# Substitutions in a nanobody against an archaeal HTH arsR-type protein

The target was an HTH arsR-type domain-containing protein from Archaea.

Target sequence: MSNKRSKTTTDSGEETKVYHQRYLNAMNNPLRRKILRVLNNGKTSFEDLTIKTGLDKFALEWHLSILENGFCVEKESHNGKLFYRLTQEGKVVNFIK

Starting nanobody, numbered sequentially like the target: QVQLVESGGGLVQAGGSLRLSCAASGRTDSIYAVGWFRQAPGKEREFVAAISRNVDFTYYADSVKGRFTISRDNAKNTVYLQMNSLKPEDTAVYYCAAELKDPSRNPREAFHYWGQGTQVTVSS

Predicted structure:
């Protein structure tokens, strides 16, 4: 289970440093930014993400896991089907290249 | 360039343990992550585990969770796969692979550089 960020982002200096490292690692790859831009158009199933990004299954799973660890995406389930959606943190992609 | 060399494979009885190593050389500062894959005869290559180089993050295939542990020593540019509670179905050639900072012209795959592999054989 990935832990969502704590309820306060003003926790100890060490926790804040870990939070920022995870977020920066999530955002430092152009393929992950491409995934985020697809999700900016709406929540998207795993299968549709493979089509829209061109990534194979493992590459997509790997990148989504990093994005989730960095607080940029969240999983949703609808009728047993897995979807991903952008978080507030992930919407920063709209303001970077 | 990055070069990857696997070691630590061998023959072990079911229930036993092995530790694989993946030593990286060359432009190792270009590595984002290292992963382990395996391929049994007549089967497709499958993902086993991966670890980020710069953050404390790991990812495992469901079939190995709780039995395998991936770790790294960045000072030695080496990634390890500790394999416990081995089963005959874990028999395969194990490959390490690297994800690099610069995506390839064909970015469909996460990992573009591969070692030559090391054989793991688990007898019943």
């Amino acid at each position: 289970m990935s832990n969502k960020r704590s309820k306060t982002t003003t926790d100890s200096g060490e926790e804040t440093k870990v939070y920022h490292q995870r977020y920066l690692n999530a955002m430092n790859n152009p393929l992950r930014r491409k995934i985020l831009r697809v999700l900016n158009n709406g929540k998207t199933s795993f299968e549709d993400l493979t089509i829209k990004t061109g990534l194979d299954k493992f590459a997509l799973e790997w990148h989504l896991s990093i994005l989730e660890n960095g607080f940029c995406v969240e999983k949703e389930s609808h009728n047993g089907k897995l979807f991903y959606r952008l978080t507030q943190e992930g919407k920063v992609v709209n303001f970077i290249k | 360039q990055v070069q990857l060399v696997e070691s630590g494979g061998g023959l072990v009885q079911a229930g036993g343990s092995l530790r694989l190593s993946c030593a990286a050389s060359g432009r190792t500062d270009s590595i984002y992550a290292v992963g382990w894959f395996r391929q049994a005869p007549g089967k497709e290559r499958e993902f086993v585990a991966a670890i980020s180089r710069n953050v404390d993050f790991t990812y495992y295939a469901d079939s190995v969770k709780g039995r395998f542990t991936i770790s790294r020593d960045n000072a030695k540019n080496t990634v390890y796969l500790q394999m416990n509670s081995l089963k005959p179905e874990d028999t395969a050639v194990y490959y390490c692979a690297a994800e690099l900072k610069d995506p390839s012209r064909n970015p469909r795959e996460a990992f573009h550089y591969w070692g030559q592999g090391t054989q793991v054989t688990v007898s019943s």

All structures and binding outcomes here were computed, and none was measured.

## A33G, I51L, S52R and P103V

The binder's Ala33 (CDR1) rested on target Trp62, and its Pro103 (CDR3) on target Pro30. In CDR2, Ser52 grazed target Asn25 and Trp62, while Ile51 had no stable contact.

I'd call this variant a predicted loser against the parent sequence, here the starting design. It could not be placed reliably on the target. Arginine may have been too bulky beside Trp62.

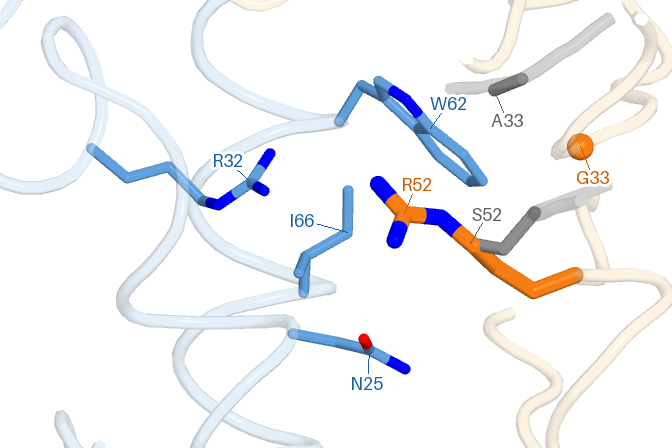
S52R and A33G near target Asn25, Arg32, Trp62 and Ile66, with old side chains gray, new ones orange and target residues blue. These views use one predicted model apiece and draw its polar contacts as dashes; a bond that most other predictions lack is treated as absent in the text.

## Y32F, F57L, E99D and P103G

The binder's Tyr32 (CDR1) touched target Asn28 and Asn29, hydrogen-bonding to the Asn28 backbone. Phe57 (CDR2) covered target Trp62, Ser65, Ile66 and Asn69. In CDR3, Glu99 hydrogen-bonded to target Trp62 and Pro103 met target Pro30.

This variant underperformed the parent sequence in predicted binding, and its position was uncertain. Leucine offers less surface than phenylalanine and aspartate less reach than glutamate, so either could have mattered.

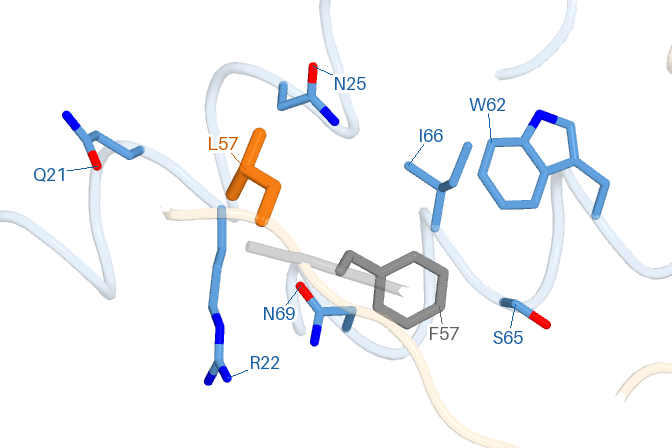
F57L near target Asn25, Trp62, Ser65, Ile66 and Asn69.

## V55N, E99H and E109L

The binder's Val55 (CDR2) leaned on target Gln21 and Asn25. In CDR3, Glu99 bonded to target Trp62, and Glu109 brushed target Asp56 and Ala59.

Predicted affinity declined, and no dependable binding geometry emerged. Removing the carboxylate that accepted Trp62's hydrogen bond was one possible cause.

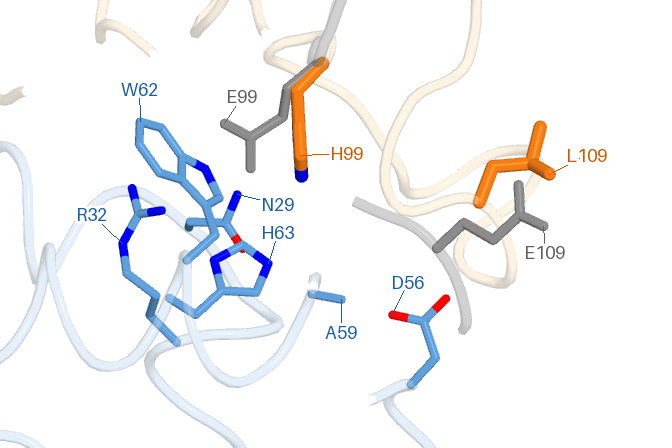
E99H and E109L overlaid on the parent pose, near target Arg32, Asp56, Ala59 and Trp62.

## D29S, A50G, S52T and E109A

The binder's Asp29 (CDR1) had no stable contact. Ala50 (CDR2) pressed against target Trp62, Ser52 grazed target Asn25 and Trp62, and Glu109 skimmed target Asp56 and Ala59.

These substitutions were highly favorable for predicted binding and gave the new parent sequence. Gly50 eased away from Trp62 as Thr52 settled against it. The binder's Tyr32 switched its hydrogen bond to target Asn25, and framework Arg45 and Phe47 gained target Phe58 and Glu61, respectively. Trp62 may have fitted better, and Ala109 may have relieved repulsion from Asp56, though neither effect was isolated.

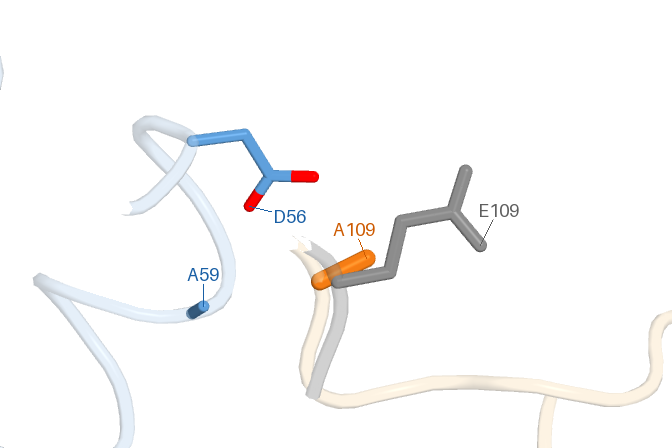
E109A near target Asp56 and Ala59.

## Y32F, N54S and K101R

The binder's Tyr32 hydrogen-bonded to target Asn25, while Asn54 (CDR2) and Lys101 (CDR3) lacked steady partners.

I'd call this set a loser for predicted binding. Phe32 lay against target Asn25 and Ile66, and the binder's Glu99 gained a salt bridge to target Arg32. However, the new framework contacts with target Phe58 and Glu61 disappeared, which may have outweighed those gains.

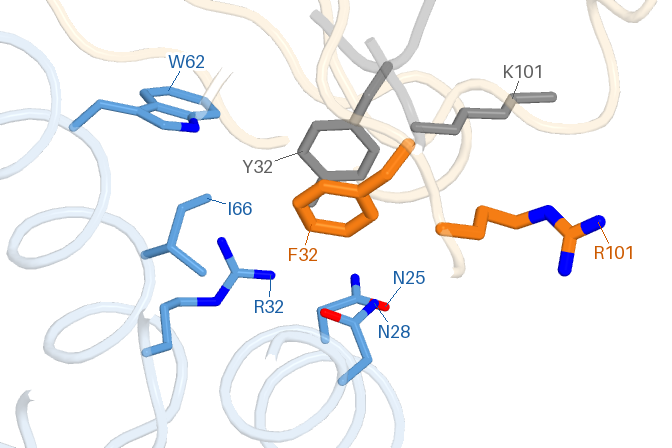
Y32F and K101R near target Asn25, Asn28, Arg32, Trp62 and Ile66.

## I51W, F57Y and Y59H

In the binder's CDR2, Ile51 grazed target Trp62, and Phe57 spanned target Trp62, Ser65, Ile66 and Asn69. Tyr59 lay along target Glu61, Trp62 and Ser65, hydrogen-bonding to Glu61.

The variant fell short of the parent sequence in modelled binding. Tyr57 added a hydrogen bond to the Ser65 backbone, and His59 kept the Glu61 bond but lost the packing there. The binder's Tyr32 also lost its bond to target Asn25. With gains and losses mixed, the contacts offered no clear explanation.

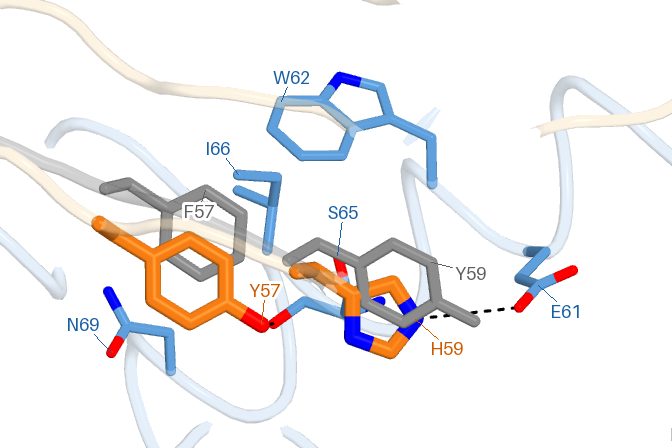
F57Y and Y59H near target Glu61, Trp62, Ser65, Ile66 and Asn69.

## I51F, F57W and F111Y

The binder's Ile51 skimmed target Trp62, Phe57 covered the helical patch from there to Asn69, and Phe111 (CDR3) also pressed on Trp62.

Predicted affinity dropped sharply, leaving no trustworthy placement. Every substitution added bulk, perhaps more than the space around Trp62 allowed.

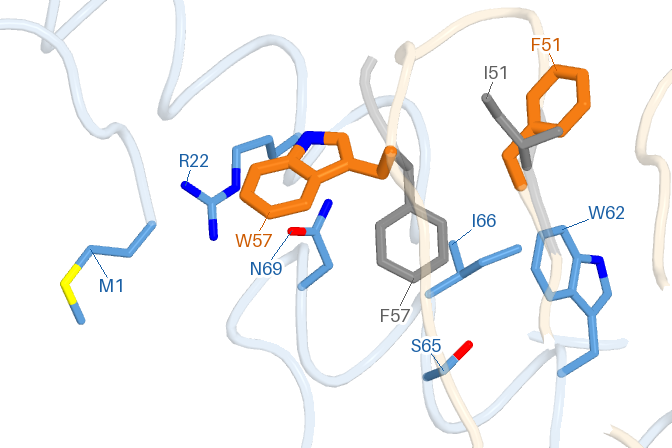
F57W and I51F overlaid on the parent pose, near target Trp62, Ser65, Ile66 and Asn69.

## V55I, Y59I, P103F and A110P

The binder's Val55 touched target Asn25, and Tyr59 engaged target Glu61, Trp62 and Ser65. In CDR3, Pro103 met target Pro30 and Leu31, and Ala110 met target Ala59.

This combination was very unfavorable for predicted binding, and its docking was unresolved. Isoleucine could not supply Tyr59's hydrogen bond, and removing one proline while adding another may have reshaped CDR3.

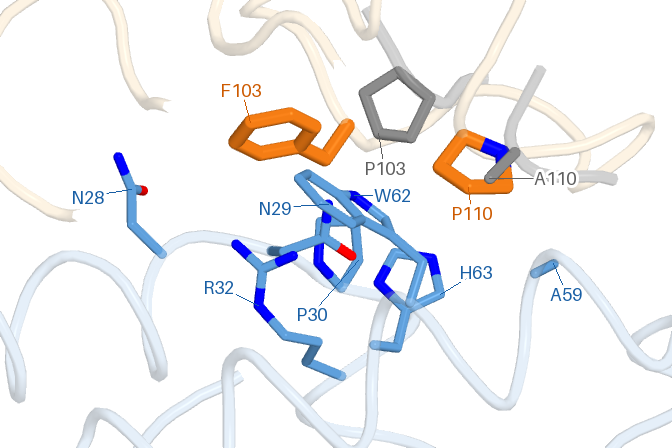
P103F and A110P near target Asn29, Pro30, Ala59 and Trp62.

## Y32F, V55D and H112D

The binder's Tyr32 hydrogen-bonded to target Asn25, which Val55 also touched. His112 (CDR3) had no regular partner.

I'd call this variant a predicted winner, and it became the parent sequence. Asp55 took over hydrogen bonding to Asn25, while Phe32 lay against Asn25 and target Ile66. The binder's Glu99 gained a hydrogen bond to target Asn29 and a salt bridge to target Arg32, although Tyr59 lost its bond to target Glu61. Y32F had already appeared in losing variants, so a replacement polar partner for Asn25 may have made the difference.

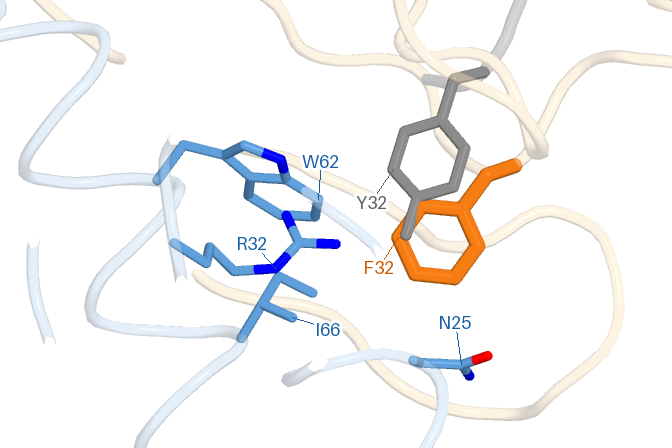
Y32F near target Asn25, Arg32, Trp62 and Ile66.

## F57L, E99M, P103Q and F111I

The binder's Phe57 covered target Trp62, Ser65, Ile66 and Asn69, and Glu99 bonded to target Asn29, Arg32 and Trp62. Pro103 touched target Asn29, and Phe111 met target Ala59 and Trp62.

This variant badly underperformed the parent sequence in predicted binding. The binder shifted, and Leu57 moved to target Arg22 and Asn25. Met99 lay against target Trp62 and His63 but could not reproduce glutamate's polar bonds, which probably helped anchor the earlier arrangement.

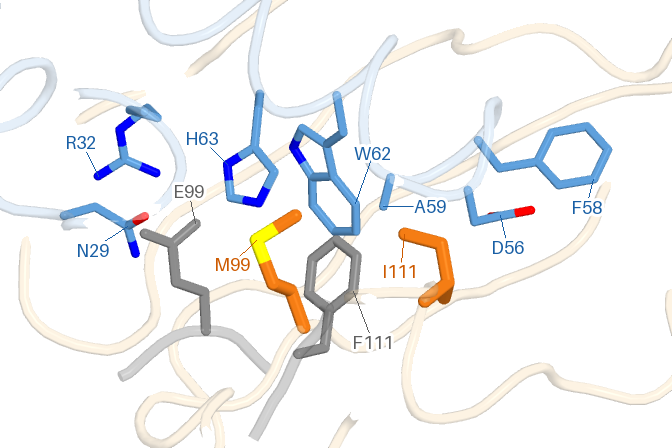
E99M and F111I near target Asn29, Arg32, Phe58, Ala59 and Trp62.

## Y59Q, S104T and F111M

The binder's Tyr59 rested on target Ser65, Ser104 (CDR3) brushed target Pro30, and Phe111 lay against target Ala59 and Trp62.

Computed affinity declined. Gln59 kept Ser65, but Thr104 had no stable contact, Met111 lost Ala59, and the binder's Phe57 slipped off Trp62. Flexible chains may have supported this surface less well than aromatic rings.

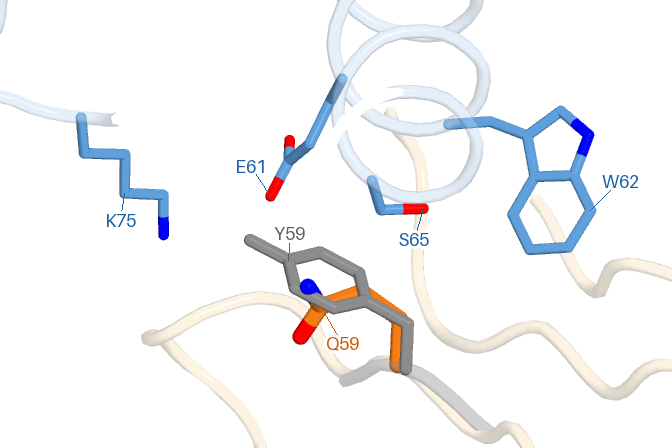
Y59Q near target Glu61, Trp62, Ser65 and Lys75.

## G50A, N54S, K101P and P103G

The binder's Gly50 grazed target Trp62, and Asn54 had no steady partner. The Lys101 backbone hydrogen-bonded to target Asn28, and Pro103 touched target Asn29.

These substitutions were strongly unfavorable for predicted binding. Ser54 bonded to target Asn25, but Pro101 lost the backbone bond and Gly103 made no lasting contact. Ala50 pressed on Trp62 while the binder's Arg45 and Phe47 lost contacts with target Phe58, Glu61 and Trp62. The restored methyl may have held the framework away.

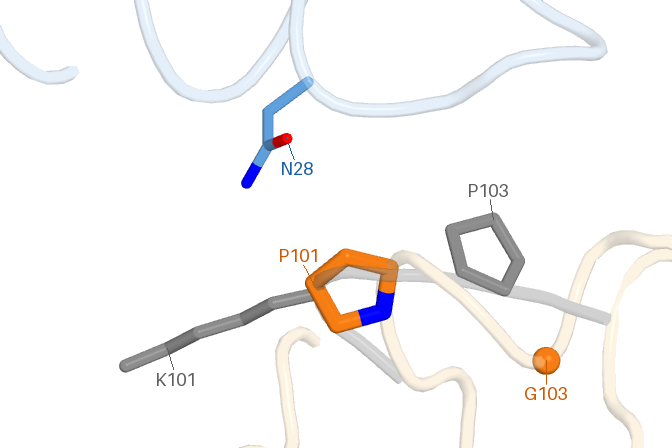
K101P and P103G near target Asn28, with the old binder overlaid on the new pose.

## G50E, P107K and F111D

The binder's Gly50 skimmed target Trp62, Pro107 (CDR3) brushed target Leu31, and Phe111 contacted target Ala59 and Trp62.

I'd call this a heavy predicted loser, with no reliable placement. Putting acids beside Trp62 probably demanded costly burial of charge.

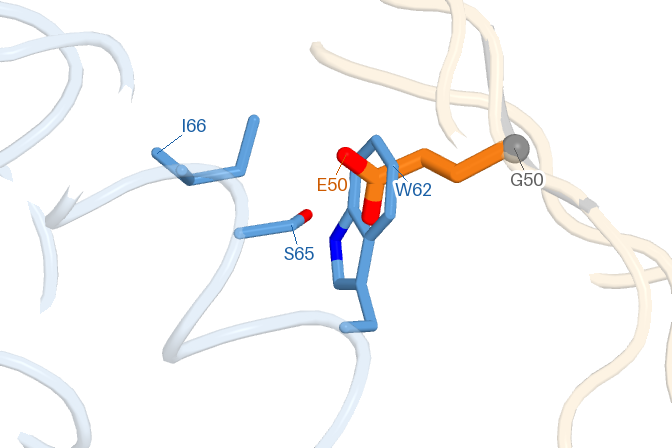
G50E overlaid on the parent pose, near target Trp62, Ser65 and Ile66.

## G50A, N54D, K101R and R105D

The binder's Gly50 lay lightly against target Trp62, and the Lys101 backbone bonded to target Asn28. Asn54 and Arg105 (CDR3) had no consistent contacts.

The variant trailed the parent sequence in modelled binding. The binder shifted, Asp54 bonded to target Asn25, and Arg101 lost the Asn28 bond. Ala50 again pressed on Trp62 and the same framework contacts vanished, strengthening the suspicion that this position needed to stay small.

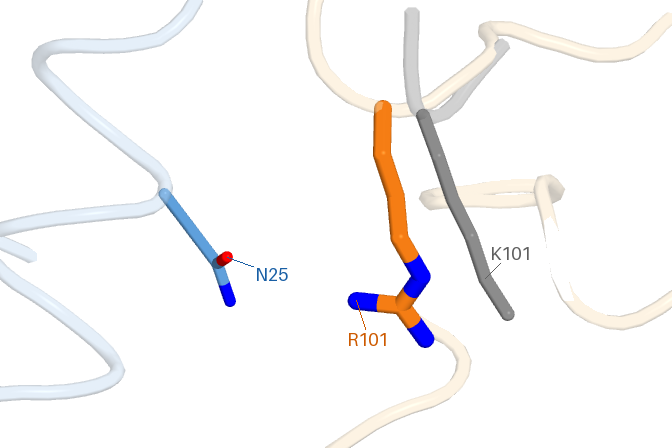
K101R near target Asn25.

## G50S, I51L, E99T and F111H

The binder's Gly50 and Ile51 grazed target Trp62. Glu99 bonded to target Asn29, Arg32 and Trp62, and Phe111 met target Ala59 and Trp62.

Predicted affinity fell steeply, and the binding geometry was uncertain. Threonine could not make Glu99's salt bridge, and serine and histidine brought polarity to a site that seemed to prefer nonpolar packing.

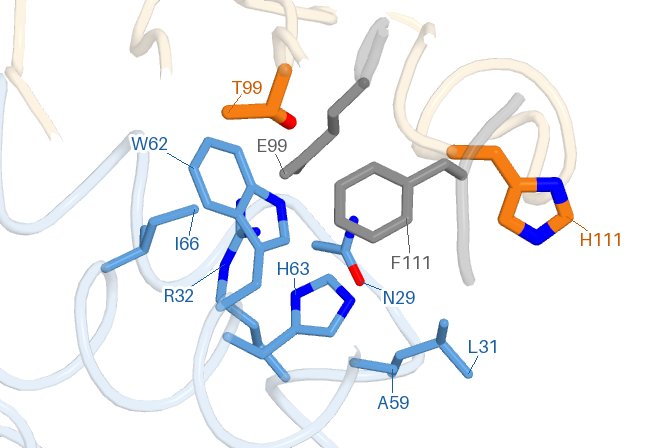
E99T and F111H near target Asn29, Arg32, Ala59 and Trp62.

## F32P, Y59W and P103Y

The binder's Phe32 touched target Asn25 and Ile66, Tyr59 touched target Ser65, and Pro103 touched target Asn29.

The set was highly unfavorable for computed binding. Trp59 and Tyr103 both gained packing and hydrogen bonds, but the binder shifted, Pro32 only grazed Asn25, and the binder's Phe57 lost target Trp62 and Ile66. Trp59 now touched both, suggesting that it had displaced a useful neighbor.

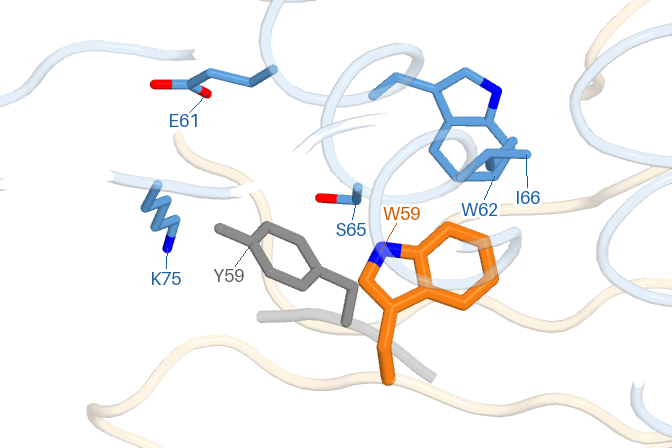
Y59W near target Glu61, Trp62, Ser65, Ile66 and Lys75.

## F32Q, T52Y and K101Y

The binder's Phe32 lay against target Asn25 and Ile66, Thr52 skimmed target Trp62 and Ile66, and the Lys101 backbone bonded to target Asn28.

I'd call this a loser by a wide predicted margin, and it could not be docked dependably. Tyrosine at position 52, like arginine earlier, may have crowded Trp62.

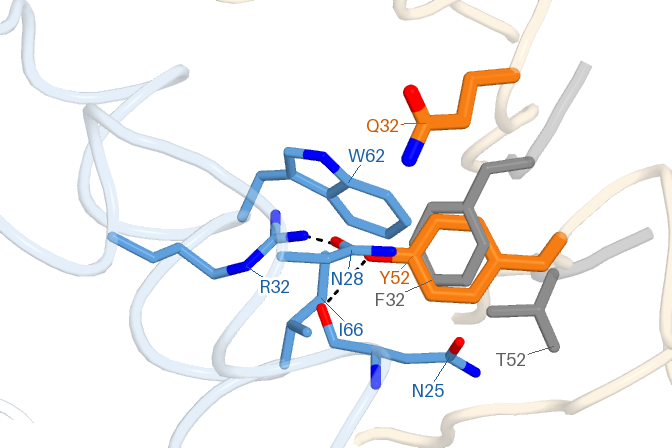
F32Q and T52Y near target Asn25, Asn28, Arg32, Trp62 and Ile66.

## R53L, K101R and R108K

The binder's Arg53 (CDR2) had no stable contact, the Lys101 backbone bonded to target Asn28, and Arg108 (CDR3) brushed target Leu31.

This variant outperformed the parent sequence in predicted binding and replaced it. Leu53 and Lys108 made no steady contacts, and Arg101 only grazed Asn28. Elsewhere, the binder's Thr52 regained target Trp62 and Asn54 bonded to target Asn25, while Phe32 lost target Ile66. The benefit may have been indirect, through CDR2 seating. K101R had also appeared in losing variants, and the contacts singled out no substitution.

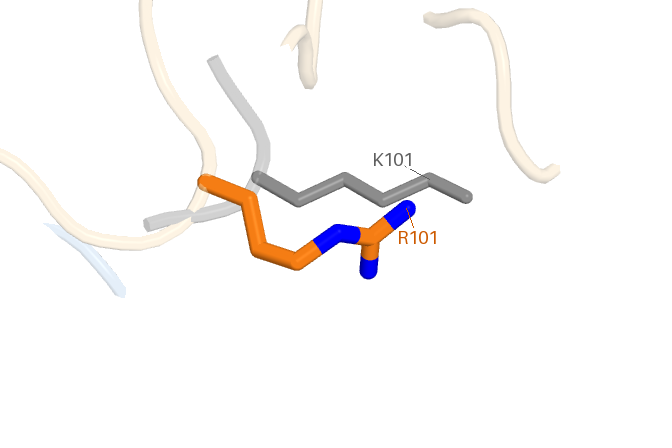
K101R, with no target residue close enough to be drawn.

## I51H, Y59M, P107N and F111Y

The binder's Ile51 grazed target Trp62, and Tyr59 rested on target Ser65. Pro107 met target Pro30 and Leu31, and Phe111 met target Ala59 and Trp62.

Predicted affinity declined sharply. Tyr111 hydrogen-bonded to Trp62 but lost Ala59, and Asn107 only brushed Leu31. Met59 spread over Trp62, Ser65 and target Ile66, while the binder's Phe57 lost the latter two and Thr52 lost Trp62. The new contacts seem to have come at the expense of better ones.

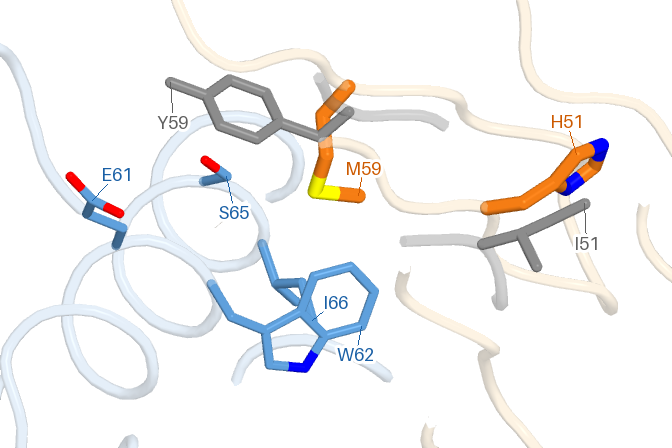
Y59M and I51H near target Glu61, Trp62, Ser65 and Ile66.

## What this target wants from a binder

The best design carried D29S, Y32F, A50G, S52T, R53L, V55D, K101R, R108K, E109A and H112D. It was predicted to bind far better than the start, with a confidently modelled interface.

Final sequence: QVQLVESGGGLVQAGGSLRLSCAASGRTSSIFAVGWFRQAPGKEREFVAGITLNDDFTYYADSVKGRFTISRDNAKNTVYLQMNSLKPEDTAVYYCAAELRDPSRNPKAAFDYWGQGTQVTVSS

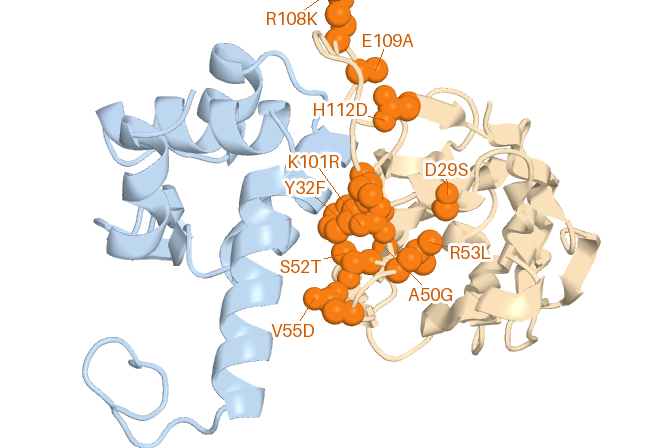
The final complex, with the target pale blue, the binder pale orange and side chains that differ from the start as orange spheres.

The predictions favored a snug enclosure of target Trp62, with small binder residues (Ala33, Gly50 and Thr52) alongside phenylalanines at 47, 57 and 111. Binder Phe57 and Tyr59 covered the helix around target Ser65, while framework Phe37, Arg45, Phe47 and Trp114 gathered around target Phe58.

They also favored well-placed polar partners: binder Glu99 for target Asn29, Arg32 and Trp62, and binder Asn54 and Asp55 for target Asn25, with Phe32 alongside. In the binder's CDR3, Pro103 and Pro107 suited the nonpolar patch at target Pro30 and Leu31.

The predictions argued against enlarging Gly50, putting bulk at position 52, burying extra charge beside Trp62, or replacing the binder's Ile51, Phe57, Tyr59, Glu99, Pro103 or Phe111. Substitutions always came in groups, so these preferences remain inferences. Above all, a new contact was not enough to improve predicted binding when established ones were lost around it.